# Nanobody mutations against a bacterial haloacid dehalogenase

The target was a bacterial haloacid dehalogenase: MQVVIFDFYGVIYNPLTSQPTAGLREFVELLNAQAVHCGVASSTQSSTIETFLQEHGLDSYFPVVIGSDKVTRIKPDPECYRAVAKAYTVQPADCIVIDDSLDAVAEAKQAGFETVFFGNDLDSFEKIATLLKL

The starting nanobody, numbered sequentially rather than by an antibody scheme: QVQLQESGGGLVQPGGSLRLSCAASGSILSLYRVGWYRQAPGKQREQVATIFKNGTIIYADSVKGRFTISRDNAKNTVYLQMNSLKPEDTAVYYCNAFDFIGGGGYEDSWGQGTQVTVSS

Backbone model:
Amino acid sequence: MQVVIFDFYGVIYNPLTSQPTAGLREFVELLNAQAVHCGVASSTQSSTIETFLQEHGLDSYFPVVIGSDKVTRIKPDPECYRAVAKAYTVQPADCIVIDDSLDAVAEAKQAGFETVFFGNDLDSFEKIATLLKL
Amino acid sequence: QVQLQESGGGLVQPGGSLRLSCAASGSILSLYRVGWYRQAPGKQREQVATIFKNGTIIYADSVKGRFTISRDNAKNTVYLQMNSLKPEDTAVYYCNAFDFIGGGGYEDSWGQGTQVTVSS
């Protein structure tokens, strides 16, 4: 519970609106208030993610961004999640992965991460905040 | 791989101050993160203060408001200003640098450490 690792497409980025997902900013602010750090793990290029975050004033919450250019194997391989953990010098067990891919969530769980599937009953950050007792 | 050398440790009374320096063998501006860790006898190494490449700074809760990390890119040096020191700050302080080297690889470099002792 020291780091929350976010998927980009469909989690941070809302493809229907081309904007940050509703409630994301409030959620990362709650995490920051609890001294919980945030990172991004995605199959998208890091520079694309970083540009999006900067354009929306979110970059200071995400000092660690691990895109396709930082790994040898893309999702569902857990390499990108491990890279975020390594960049924060924490263990997988200290992290929560929020991702909208069932295969990626399953592989992250097998790699020792705590996981939240973004979808179904947990399709908003408000619901995830309640689950995590934030 | 960057080489790191800490200096500035020593013995100080409670309430005192010390400034640690970490000289790097190469540019620190391009590193993904650089910062300070500490290890007290019988305890695990813990993060103290970190600067990420994007300028974000993270402090351990136990040092917030008392310690300040800074860097001098022209001198390739990272500093830790330690004020209002307490006996529980007694530890070996290590400078650390981390960077991605492409193709999924990374480098994690550590200095040899400098002792800080806070005692009356």

All structures and binding effects described here came from computation, not from measurement.

## F52V

The predicted outcome of F52V was a large loss of binding to the target. In the starting nanobody, F52 of CDR2 lay against target residues P63, V64 and Y88, a largely hydrophobic patch. The variant could not be placed on the target reliably, so its contacts are unknown. Valine is hydrophobic too, but was probably too short to cover the surface that the ring had covered. The starting design remained the parent sequence.

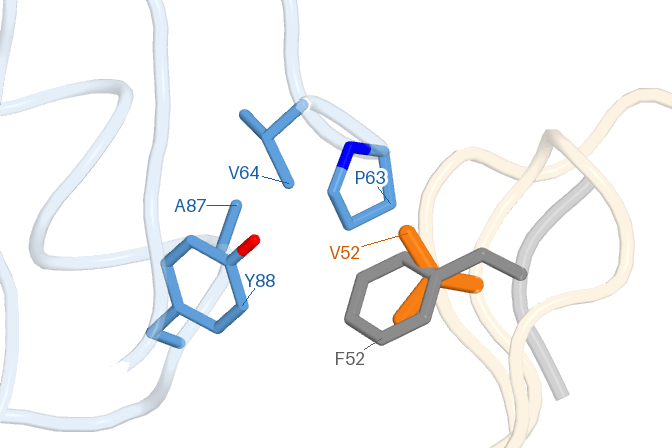
F52V beside target P63, V64, A87 and Y88, with the old side chain in gray, the new one in orange and the target's residues in blue. These views use one predicted model apiece and draw its polar contacts as dashes; only those that persist from model to model count as bonds in the text.

## F52I

The modelled affinity of the F52I variant came out behind that of the parent sequence. Isoleucine still reached target P63 but not V64 or Y88, and binder N54 lost its hydrogen bond to the backbone of target D59. New contacts from binder R33 to the target K86 backbone and from binder I58 to target Y88 did not compensate. Spanning this patch seemed to take a broad side chain, and F52 was retained.

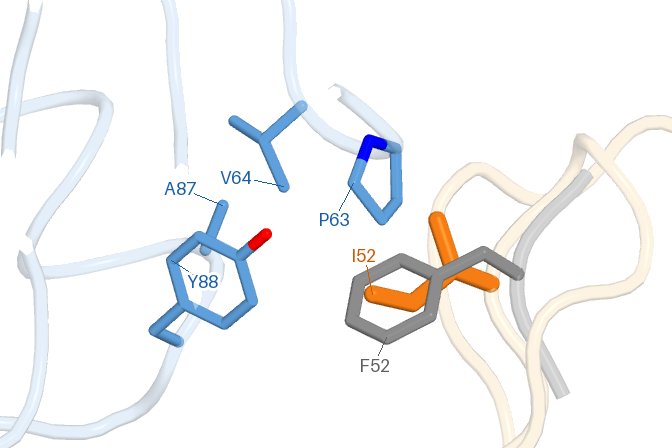
F52I with target residues P63, V64, A87 and Y88.

## N54H + Y106D

After N54H + Y106D, the computed affinity for the target was lower. In CDR2, H54 stayed against target P63 but lacked the hydrogen bond that the asparagine had made to the target D59 backbone. In CDR3, D106 replaced the tyrosine's hydrogen bond to target K86 with a salt bridge. The lost backbone bond may have outweighed the new charge pair, but neither mutation was tested alone. Both were dropped.

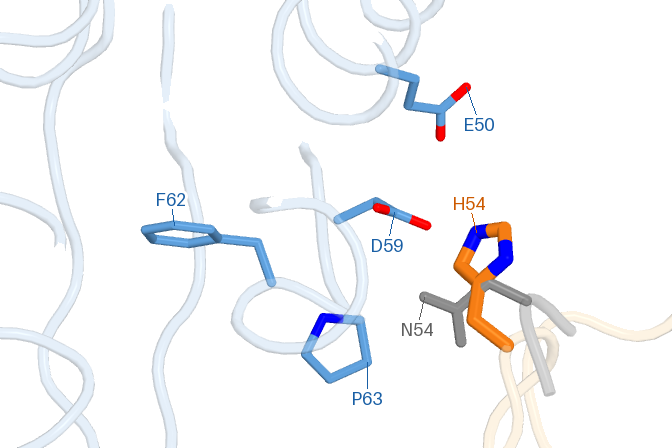
N54H with target residues E50, D59, F62 and P63.

## G104Q

The predicted affinity conferred by G104Q trailed that of the parent sequence. G104 of CDR3 had only grazed target K70, V71, T72 and E79, whereas glutamine rested against T72. That added contact does not explain the decline. Glycine permits backbone shapes that other residues adopt poorly, and the loop may have depended on that freedom. The mutation was not kept.

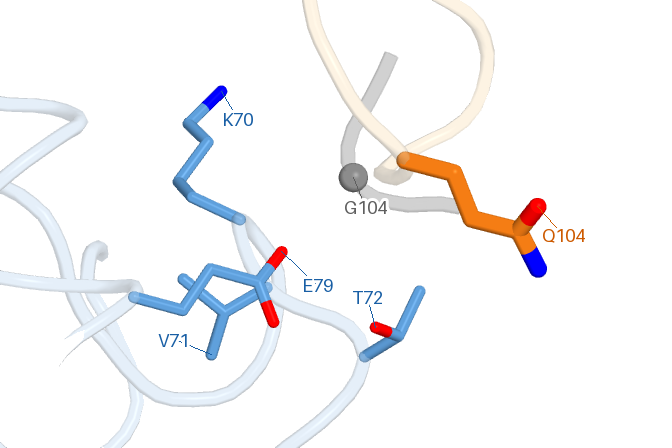
G104Q with target residues K70, V71, T72 and E79.

## Y32F + Y106E

The bottom line on Y32F + Y106E was improved predicted binding. Y32 of CDR1 had contacted target V64 and hydrogen-bonded to the V65 backbone. Without the hydroxyl, F32 gave up that bond but packed more widely, on target V64, I66, K70 and A87. In CDR3, E106 formed a salt bridge with target K86 in place of the tyrosine's hydrogen bond and packing.

Elsewhere, binder I58 reached target Y88, and the backbones of binder G103 and target D69 formed a hydrogen bond. Binder R33 lost its bond to target T89, and binder F98 its contact with target A87. A nonpolar ring on a mostly nonpolar surface and an acid beside a lysine were both plausible gains, which this variant could not separate. It became the parent sequence.

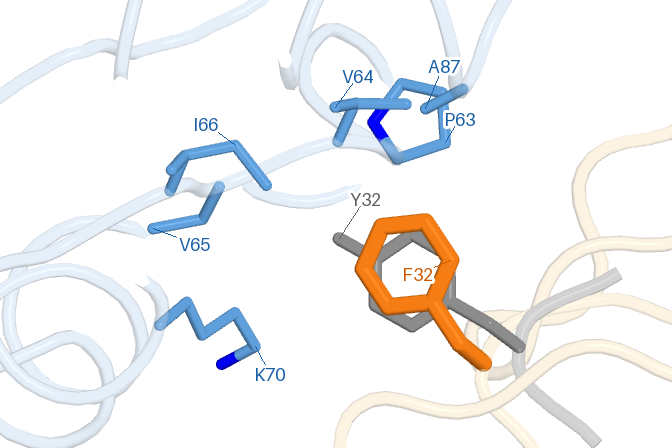
Y32F with target residues P63, V64, V65, I66, K70 and A87.

## T56I

Judged against the parent sequence, the computed effect of T56I on binding was a large reduction. T56 of CDR2 had leaned on target P63, and isoleucine extended this to S60. Nearby, binder N54 stopped packing on target P63 and moved its hydrogen bond from the backbone of D59 to that of P63. Binder I58 lost target Y88, although binder R33 recovered its bond to target T89. The larger side chain may have pushed its CDR2 neighbours out of place, and T56 was kept.

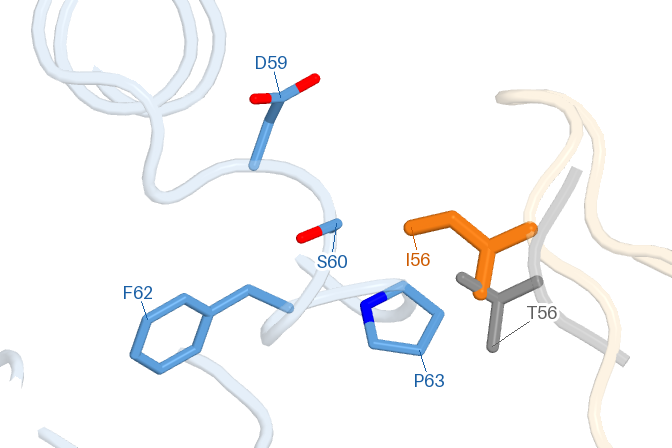
T56I with target residues D59, S60, F62 and P63.

## R33W + T56Y

The predicted outcome of R33W + T56Y was a severe loss of binding. W33 in CDR1 preserved the hydrogen bond to the target A87 backbone, while Y56 kept target P63 and added packing and a hydrogen bond with target H37. Binder F100 and G103 gained contacts with target A87 and T72, respectively, and binder F32 lost target K70.

These contacts do not account for so large a drop. Removal of the arginine's charge or the bulk of either new aromatic could have been responsible. Neither mutation was carried forward.

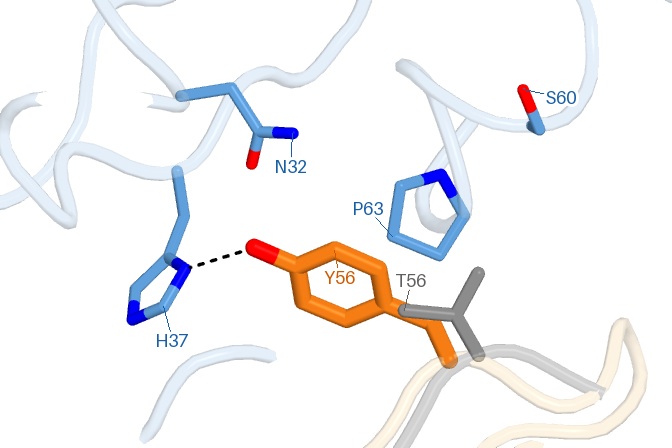
T56Y with target residues N32, H37, S60 and P63.

## F98L

Set against the parent sequence, the modelled affinity of the F98L variant came out ahead. F98 of CDR3 had rested on target K86, and the smaller leucine settled on A87 instead. Target K86 gained a salt bridge from binder D108 and a hydrogen bond to its backbone from binder R33. Removing the ring may have given these polar partners better access to the lysine while preserving a hydrophobic contact next to it. F98L joined the parent sequence.

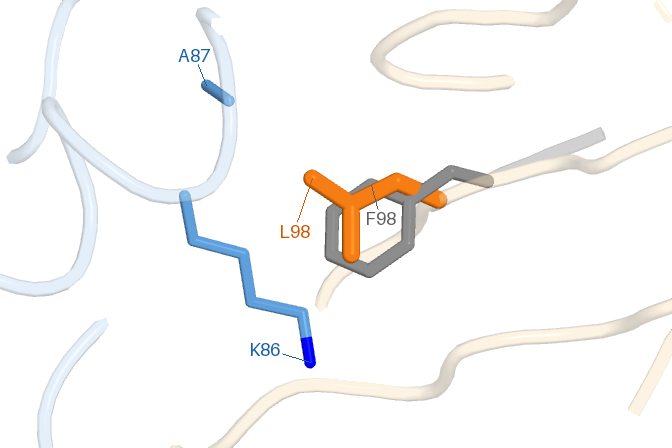
F98L with target residues K86 and A87.

## T56V

After T56V, the predicted affinity for the target was about the same. Valine maintained the contact with target P63 and also touched S60, with no changes elsewhere. It is close to threonine in size and shape, so the result suggested that the hydroxyl mattered little. It also suggested that touching S60 had not itself been the problem with isoleucine. The parent sequence kept T56.

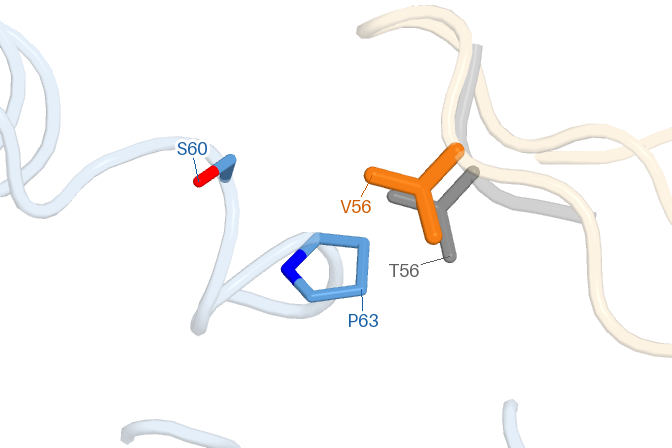
T56V with target residues S60 and P63.

## R33E

The computed affinity conferred by R33E fell far short of that of the parent sequence. R33 had hydrogen-bonded to the backbone of target K86 and A87, while glutamate found no lasting contact. The neighbouring binder F32 came away from target V64, I66 and K70, and binder K53 ended up near the like-charged target K70. Arginine's long side chain can donate hydrogen bonds to backbone carbonyls. Glutamate's carboxylate cannot, which may have loosened this part of CDR1. R33 stayed.

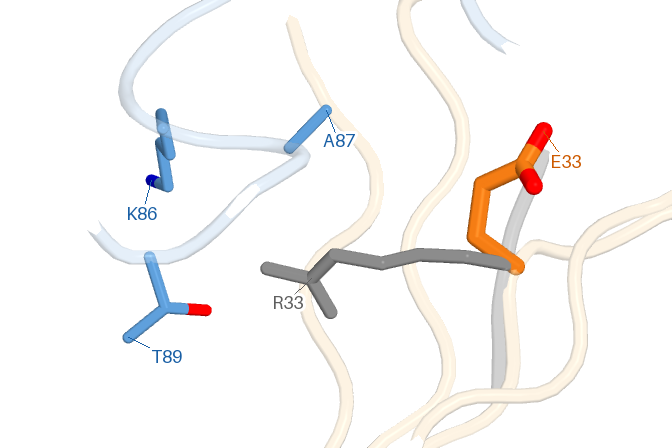
R33E with target residues K86, A87 and T89.

## E106Y

For E106Y, the prediction came down to poorer binding. The restored tyrosine still lay against target K86 but could not form the glutamate's salt bridge. Binder F32 also lost target K70, and binder F52 lost target A87. This reversion isolated one half of Y32F + Y106E and showed that glutamate contributed in this background, probably through its charge. It did not establish how much F32 contributed. E106 was retained.

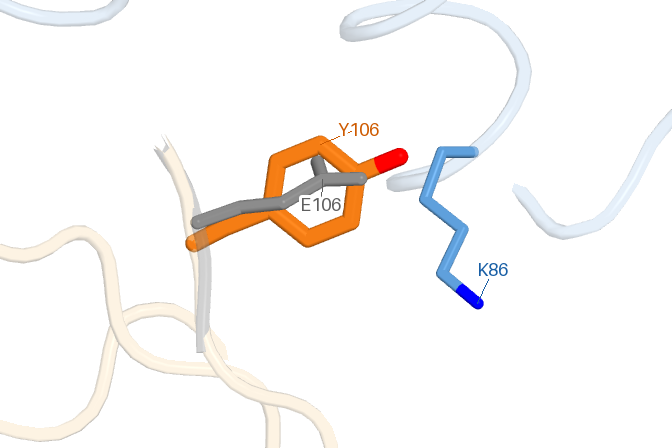
E106Y with target residue K86.

## F52E

The modelled effect of F52E on binding was a steep reduction from the parent sequence. F52 had by then covered target P63, V64, A87 and Y88, and the variant gave no dependable bound structure. Burying a carboxylate there would cost it its water without supplying an opposite charge. Together with the valine and isoleucine variants, this pointed to a need for a large nonpolar surface at position 52. The mutation was discarded.

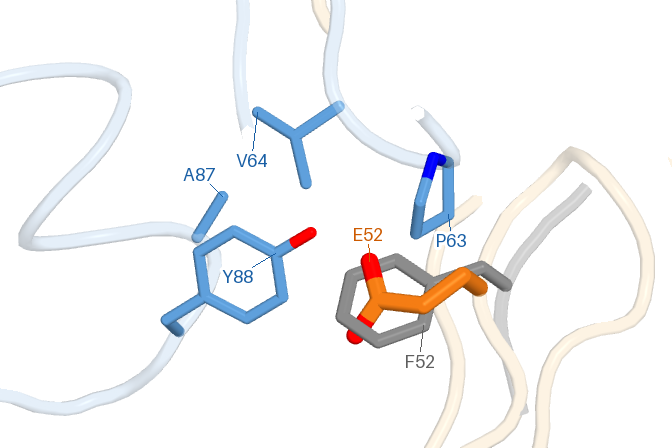
F52E laid onto the earlier design's pose, with target residues P63, V64, A87 and Y88.

## I101L

The predicted outcome of I101L was a gain in binding to the target. Either residue at this CDR3 position only brushed target D69, so direct contact does not explain the gain. Further along the loop, binder G105 formed a backbone-to-backbone hydrogen bond with target K70, while binder E106 lost its salt bridge to target K86. Moving the side chain's branch away from the backbone may have let the loop sit more favorably. I101L was carried into the parent sequence.

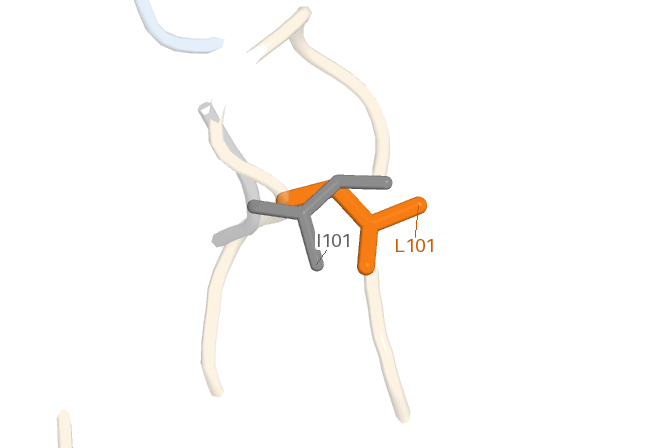
I101L, with no target residue close enough to be drawn.

## T56V in the I101L background

The computed affinity of the T56V variant came out about even with that of the updated parent sequence. Valine sat against target P63 just as threonine had, and no other contact changed. Position 56 again seemed indifferent to the exchange of a hydroxyl for a methyl group. The parent sequence was left as it was.

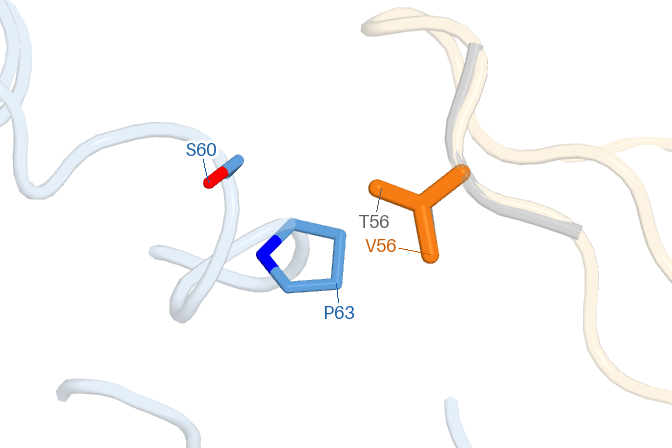
T56V with target residues S60 and P63.

## G104I

After G104I, the expected affinity for the target was lower. Glycine had skimmed the target from D69 to T72, whereas isoleucine made only a glancing contact with T72. The backbone bond from binder G105 to target K70 disappeared, as did the packing of binder F32 on that lysine. A polar and a hydrophobic side chain had now both fared worse here, consistent with a loop that needed glycine's small size or flexibility. G104 was kept.

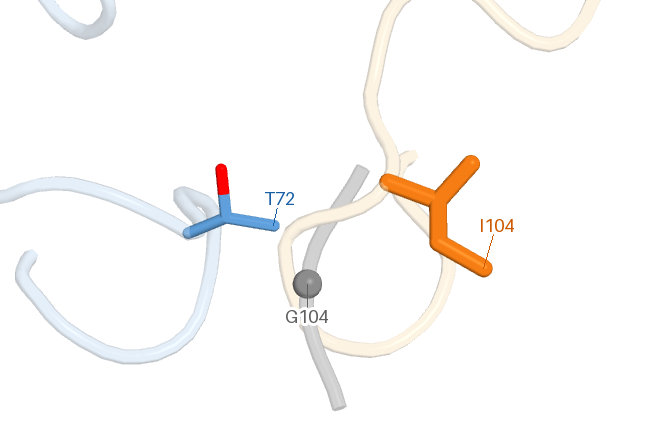
G104I with target residue T72, the old binder laid onto the new pose.

## L31I + T56V

The predicted affinity conferred by L31I + T56V roughly equalled that of the parent sequence. Neither leucine nor isoleucine at CDR1 position 31 made a persistent contact with the target, and V56 lay against target S60 and P63. Since T56V alone had been neutral, L31I probably was too, as might be expected of a conservative mutation outside the contact surface. Neither was adopted.

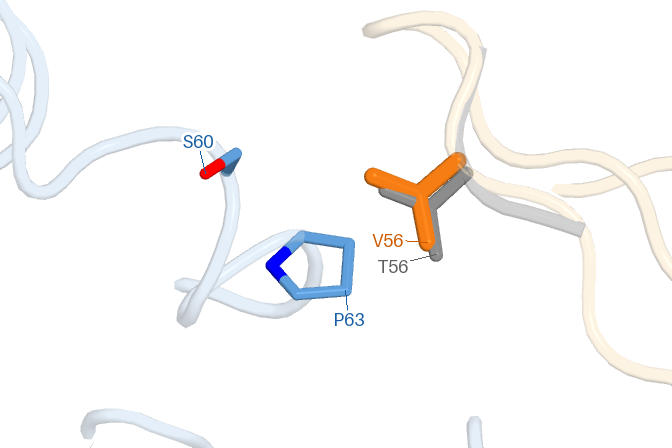
T56V with target residues S60 and P63.

## I58F + G104Y

The bottom line on I58F + G104Y was poorer modelled binding. In CDR2, F58 kept the isoleucine's contacts with target H37 and Y88 and added P63. Y104 found no stable partner, and the bond between binder G105 and target K70 was lost. Binder F32 also left target K70, and binder L98 left target A87.

A new backbone bond from binder G102 to target D69 and the return of binder E106's salt bridge to target K86 did not offset this. The earlier results at position 104 made G104Y the likelier cause, but the effect of I58F alone remained unknown. Both were dropped.

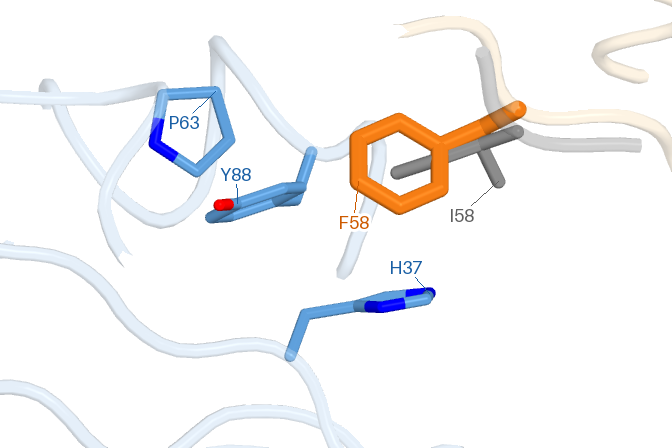
I58F with target residues H37, P63 and Y88.

## F32Y + G105D

Judged against the parent sequence, the predicted effect of F32Y + G105D on binding was a reduction. Y32 kept target V64 and I66 and regained its bond to the V65 backbone, but lost K70. D105 lacked the glycine's backbone bond to target K70 and held no contact of its own.

The backbones of binder F100 and G103 bonded to target K70 and D69, respectively, and binder E106 again paired with target K86, suggesting a rearranged CDR3. Either mutation could have caused the decline, and neither was kept.

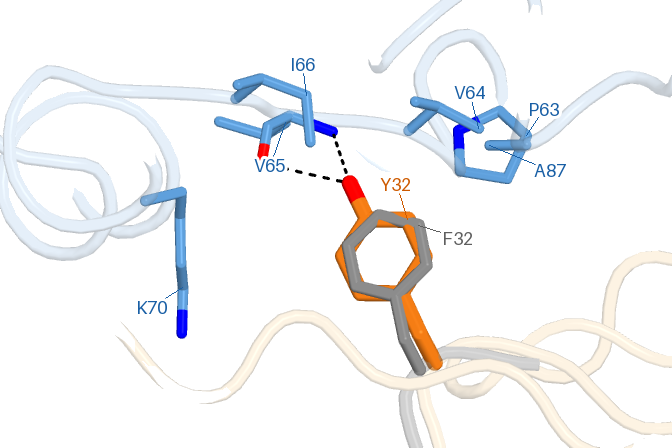
F32Y with target residues P63, V64, V65, I66, K70 and A87.

## Y32F + F98L + I101L + Y106E

The best design overall carried Y32F + F98L + I101L + Y106E. It was predicted to bind far better than the starting nanobody, and its interface was modelled with confidence.

Final sequence: QVQLQESGGGLVQPGGSLRLSCAASGSILSLFRVGWYRQAPGKQREQVATIFKNGTIIYADSVKGRFTISRDNAKNTVYLQMNSLKPEDTAVYYCNALDFLGGGGEEDSWGQGTQVTVSS

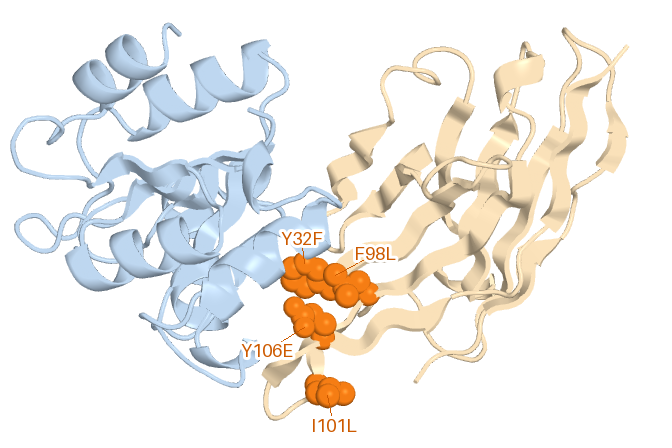
The whole final complex, with the target in pale blue, the binder in pale orange and the side chains that differ from the start as orange spheres.

The predictions favored a binder that laid aromatic rings on the target's hydrophobic surface, with F52 over P63, V64, A87 and Y88, and F32 over V64, I66 and K70. The evidence was stronger for F52, since position 32 was never mutated alone. Beside F52, a compact threonine or valine at binder position 56 suited target P63.

Around target K86 and A87, they favored a hydrogen-bond donor at binder position 33 (arginine), leucine over phenylalanine at 98, and glutamate over tyrosine at 106, although the final salt bridge to K86 came from binder D108. Along target D69 to T72, they favored a CDR3 with leucine at 101 and glycine at 104, in which G105 bonded to the target backbone.

The mutations to avoid, by these predictions, were smaller or acidic residues at binder position 52, an acid at 33, a side chain larger than valine at 56, and replacement of the glycine at 104.